# A helical minibinder for an IS110-like transposase domain

The target comes from an Acidobacteriota bacterium and is a protein containing an IS110-like transposase N-terminal domain. Our binder has 65 residues and meets it with two helices.

Target sequence: MIIIGVDYHPSFQQIAFVDTESGEYSERQLHHSEGEAEKFYSDLKRKGANVGMEATGHARWFERLLAELGFELWIGDPAEINARRVRKQKTDRKDAELLLKLMREDRFPRI

Starting binder: NREILREFRDKLIEEYRYFIRTFRILIRKFRRDGSEESFQEIFENFEGFKQNILYEYRKRKRKLQ

The target's site combines loop residues P10, S11, H32, S33, G35, G57 and H58 with helical residues E38, R60, W61, R64, L65 and E68. All structures and binding changes here come from computational modelling, not measurement. Each design is built on, and compared with, the best so far, which we call the baseline.

## Along the binder's second helix

Is E44D likely to gain or lose affinity for the target? It is likely to gain, and becomes the baseline. The shorter aspartate keeps the charge and rests against the target's P10 and H58, just as glutamate does, so the contacts alone don't explain the gain.

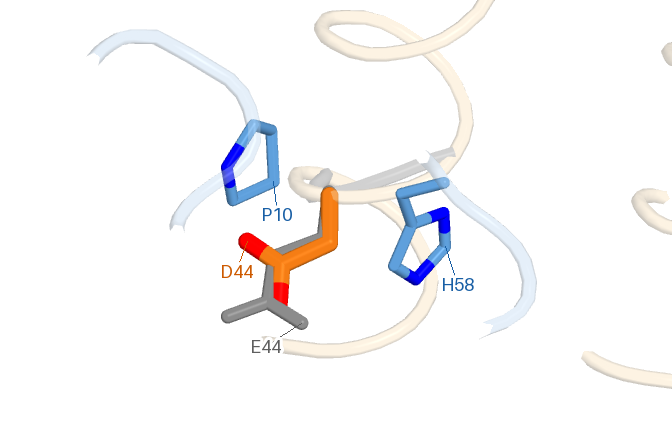
E44D beside the target's P10 and H58, with the old side chain gray, the new one orange and target residues blue. These views use one predicted model apiece and draw its polar contacts as dashes; the description keeps to bonds found in a majority of the models.

What do E56S and R58E together mean for binding? Predicted binding falls sharply, and the model cannot place the binder reliably. In the baseline, E56 forms a salt bridge with the target's R64, while R58 pairs with its E38 and hydrogen-bonds to its H32 and S33 backbone. Glutamate at 58 would set acid against acid, though either change could be responsible.

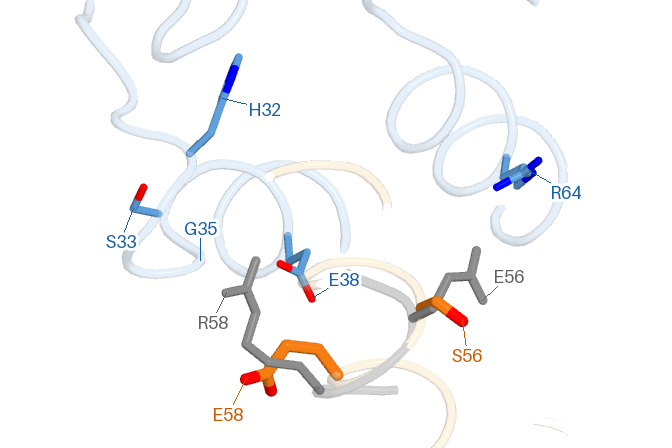
R58E and E56S laid onto the earlier pose, near the target's H32, S33, G35, E38 and R64.

Does D44F make the binder less effective? Yes, by prediction. The binder adopts a different pose, in which phenylalanine touches the target's P10 but not H58. A bulky ring apparently suits this spot less well than a small acid.

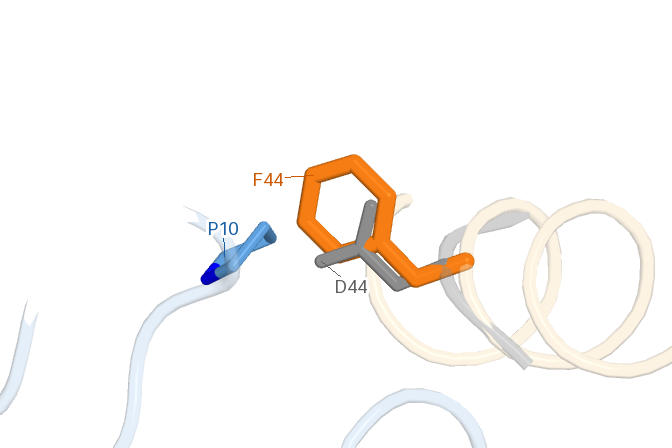
D44F beside the target's P10, with the old binder laid onto the new pose.

Should we expect E47L with N52I to raise or lower affinity? We should expect it to fall. Leucine keeps glutamate's contact with the target's P10 but loses S11. Isoleucine lies against the target's R60, W61 and R64 but cannot make asparagine's hydrogen bond to the W61 backbone. Although the binder's Q51 gains contacts, its first helix loses the E14 salt bridges and the Y18 hydrogen bond, which may outweigh the added packing.

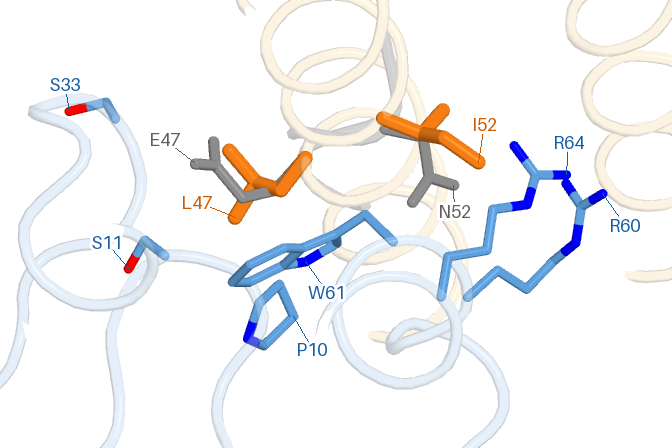
N52I and E47L with the target's P10, S11, S33, R60, W61 and R64.

How does binding respond to D44S with Y55G? It is predicted to be greatly reduced, with no dependable pose. The baseline's Y55 lies against the target's E38, W61 and L65 and hydrogen-bonds to E68. Glycine removes that whole side chain and tends to loosen a helix, making it the likelier cause, although D44 is replaced too.

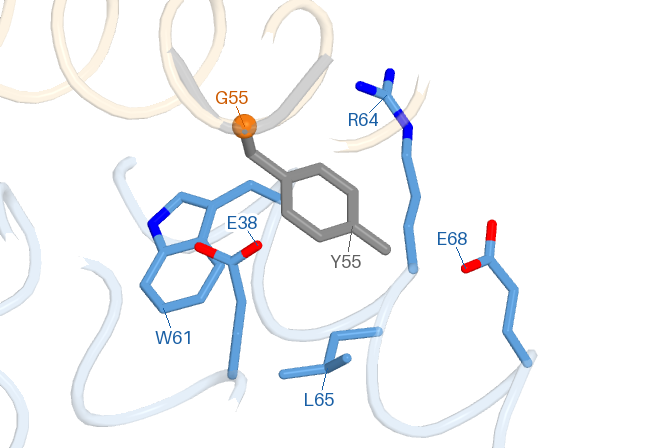
Y55G laid onto the earlier pose, among the target's E38, W61, R64, L65 and E68.

## Against the target's P10 and S11

Is the binder less effective with E47D? Yes, far less in the model, which finds no convincing placement. Glutamate reaches the target's P10 and S11, and aspartate, with the same charge, may simply fall short. The shortening that helps at position 44 does not carry over one turn along the helix.

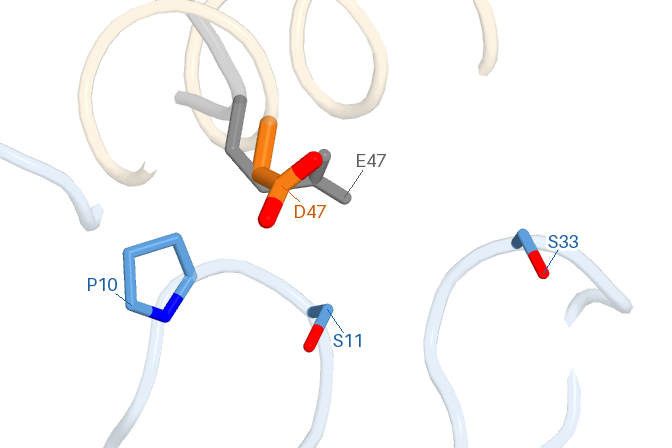
E47D near the target's P10, S11 and S33.

Is affinity likely to rise or fall with E47W? It is likely to fall steeply. Tryptophan still touches the target's P10 and S11, but the binder's R62 loses its salt bridge to E38, and its Q51 trades a hydrogen bond to S33 for contacts with H32 and W61. The large ring may disturb how the helix sits.

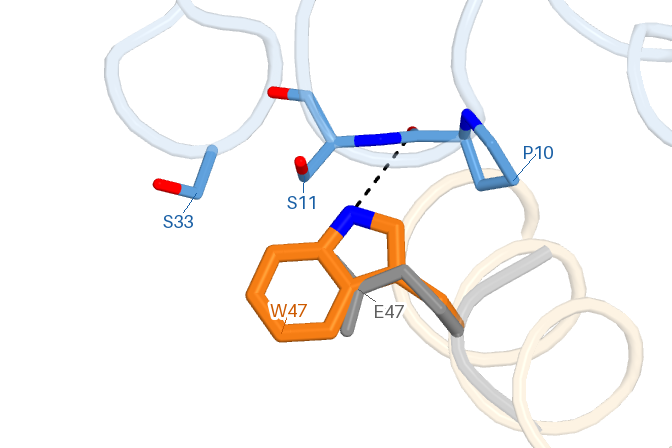
E47W against the target's P10 and S11, with S33 also drawn.

## Around the target's H58 and W61

What follows for binding from K11Q and G48S? Predicted binding is enhanced, and both changes enter the baseline. Glutamine removes a positive charge near the target's R64. Where glycine only grazes the target, serine nestles against H58 and hydrogen-bonds to its backbone. Either or both could account for the gain, which comes despite the binder's E14 losing its salt bridge to R64.

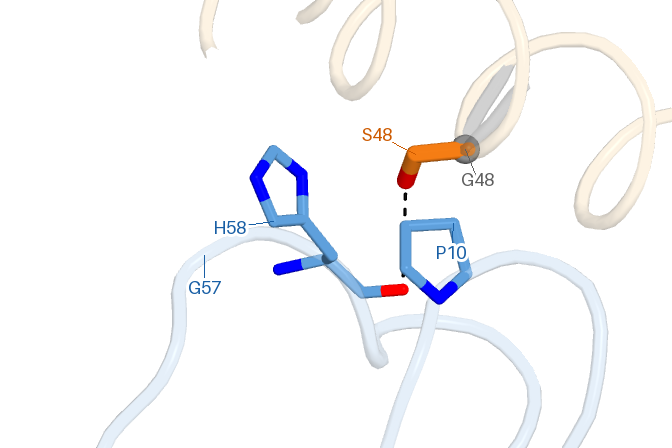
G48S beside the target's P10, G57 and H58.

Do T22K and N52S leave the binder less effective? No, it is predicted to be more effective, and both are carried forward. Lysine just brushes the target's G57 and H58, where threonine has no lasting contact. Serine gives up asparagine's hydrogen bond and packing at the target's W61, which the binder's Q51 now touches. Meanwhile, the binder's E15 loses its bridge to the target's R64, and the binder's own R60 comes near that arginine. These contacts offer no clear reason for the gain.

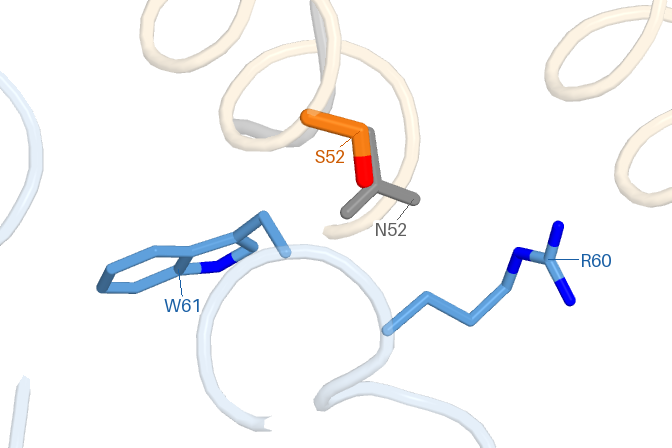
N52S near the target's R60 and W61.

## The target's loop backbones

Would Y18F with Q51E gain or lose affinity? It would probably lose a great deal. Phenylalanine still leans on the target's R60 but lacks the hydroxyl that bonds to the G57 backbone. Glutamate at 51 keeps the target's H32 and the S33 backbone bond, yet loses W61 and a second hydrogen bond to S33. Both changes preserve shape while removing a hydrogen-bond donor, suggesting that shape alone is not enough.

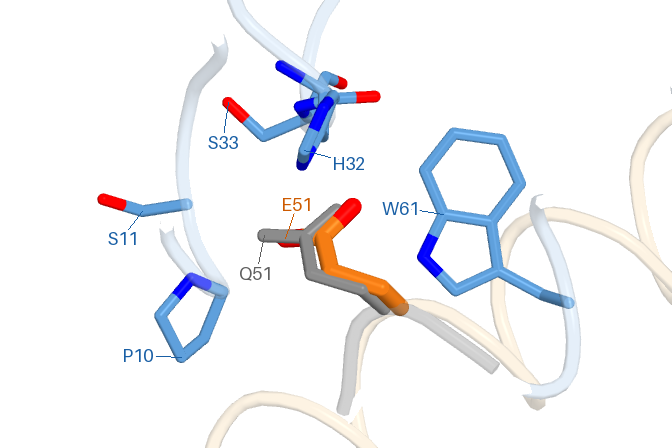
Q51E among the target's P10, S11, H32, S33 and W61.

What is the effect on binding of S48N with Q51F? A large reduction is predicted. Asparagine stays against the target's H58 without serine's backbone hydrogen bond. Phenylalanine spreads over the target's P10, S11, H32 and S33 but makes neither of glutamine's bonds to S33, and the binder's E47 loses touch with S11. Broader packing seems a poor substitute for those polar links.

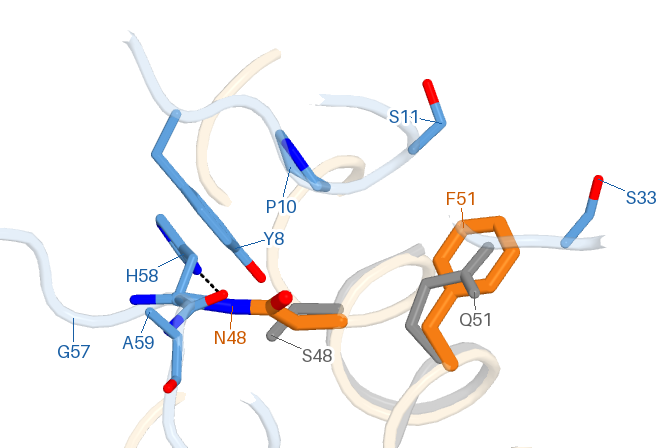
Q51F and S48N with target residues including P10, S11, S33, G57 and H58.

## The charged side of the site

Do E15N and R62L make for a less effective binder? Yes, according to the model. E15 pairs with the target's R60, and R62 with its E38, whereas neither neutral replacement holds a steady contact. The lost salt bridges plausibly explain the drop, though we cannot divide it between them.

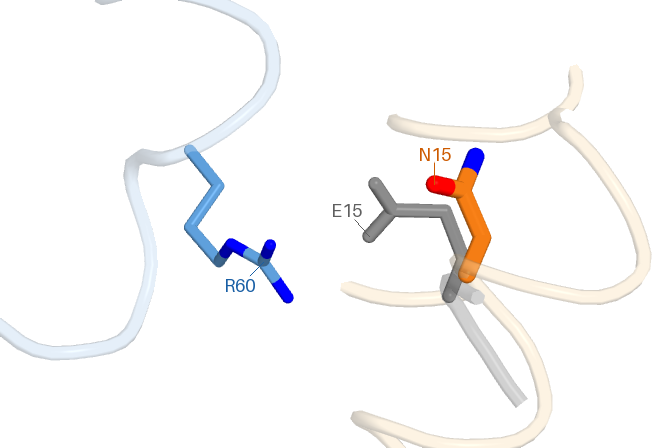
E15N near the target's R60.

Which way is affinity likely to move with E47P and R58E? It is likely to drop sharply, and no trustworthy pose emerges. Proline tends to distort a helix, here just where E47 meets the target's P10 and S11. Glutamate at 58 would again face the target's E38 without arginine's bonding groups. Either might be enough.

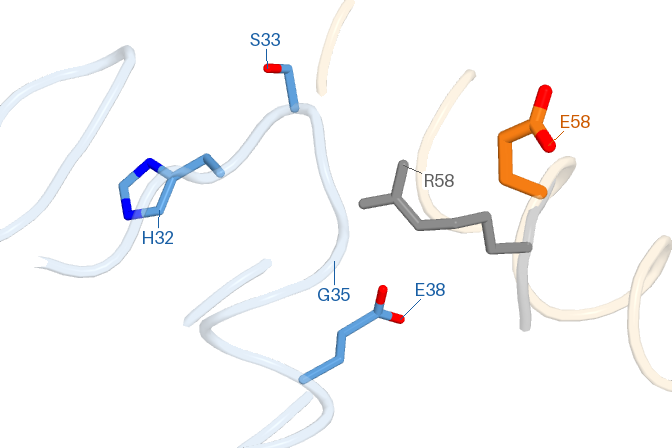
R58E near the target's H32, S33, G35 and E38.

What happens to binding with R58T and K59I? Computed binding is much reduced. Threonine scarcely reaches the target's E38, losing arginine's salt bridge and backbone hydrogen bonds. Isoleucine removes a positive charge near the target's R64, but also the salt bridge to E68. The binder's Q51 and Y55 each lose a hydrogen bond too, so the disruption appears to spread along the helix.

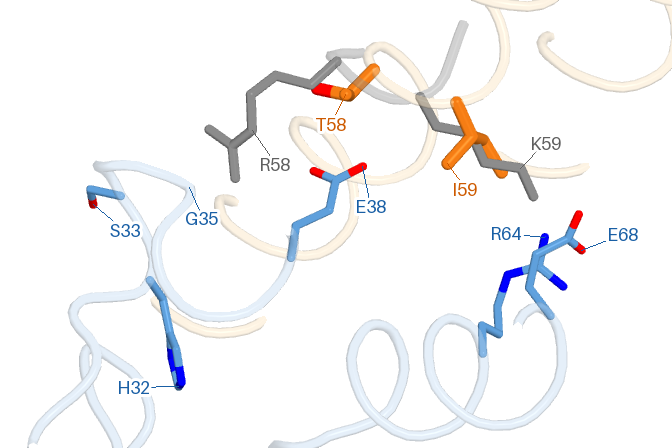
R58T and K59I with the target's H32, S33, G35, E38, R64 and E68.

Does R60E, in the binder, make it less effective? No, it is predicted to be about equally effective, and the baseline stands. The change removes a like charge near the target's R64, but glutamate finds no steady partner. That repulsion apparently costs little.

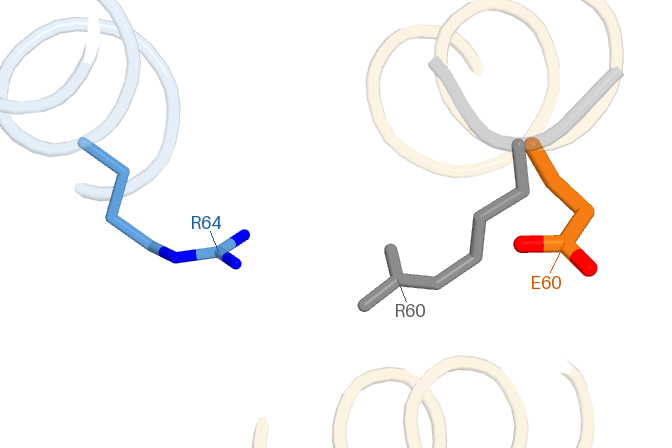
The binder's R60E near the target's R64.

Is a binder carrying F39L and R60M likely to gain or lose affinity? It is likely to gain, and both changes are kept. Neither new residue holds a target contact. The binder's E15 regains its bridge to the target's R64 and Q51 shifts from W61 to S11, while Y55 loses its hydrogen bond to E68. Since R60E also removes the positive charge without benefit, charge relief alone is an unlikely explanation; an indirect effect on helix packing is possible.

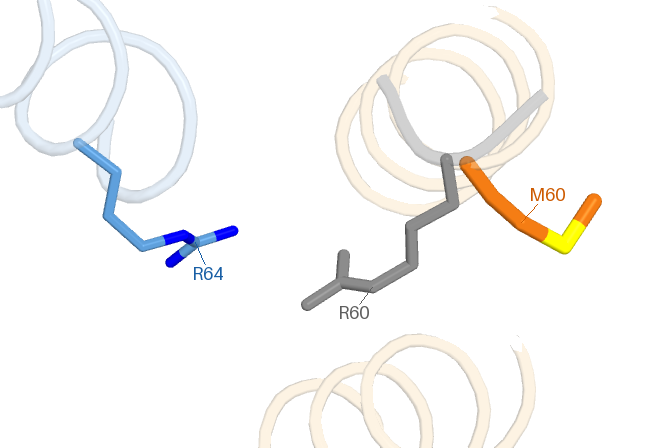
The binder's R60M near the target's R64.

## The whole interface

This last design is the best overall, with a confidently modelled interface and far better predicted binding than the start. It carries K11Q, T22K, F39L, E44D, G48S, N52S and R60M.

Final binder: NREILREFRDQLIEEYRYFIRKFRILIRKFRRDGSEESLQEIFDNFESFKQSILYEYRKMKRKLQ

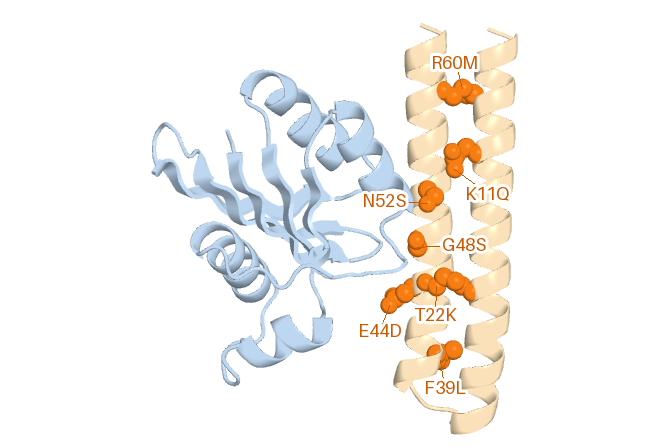
The final complex, with the target pale blue, the binder pale orange and the changed side chains as orange spheres.

What does this target want from a binder? Along its loops, the predictions favor polar side chains of the right reach: aspartate at binder position 44 and glutamate at 47 against P10, serine at 48 for the H58 backbone, glutamine at 51 for S33, and tyrosine at 18 for the G57 backbone. They favor keeping the binder's Y55 across the target's E38, W61 and L65.

They also favor complementary charges. The binder's E15 and E56 meet the target's arginines, its R58 and R62 meet E38, and its K59 meets E68. The best design has a neutral residue at binder position 11 and a small one at 52. Apart from positions 44 and 47, these preferences rest on paired changes and modelled contacts.

The predictions argue against bulky rings at binder positions 44 and 47, shortening E47, stripping away Y55, replacing R58, and trading the hydrogen bonds at 18, 48 and 51 for packing alone.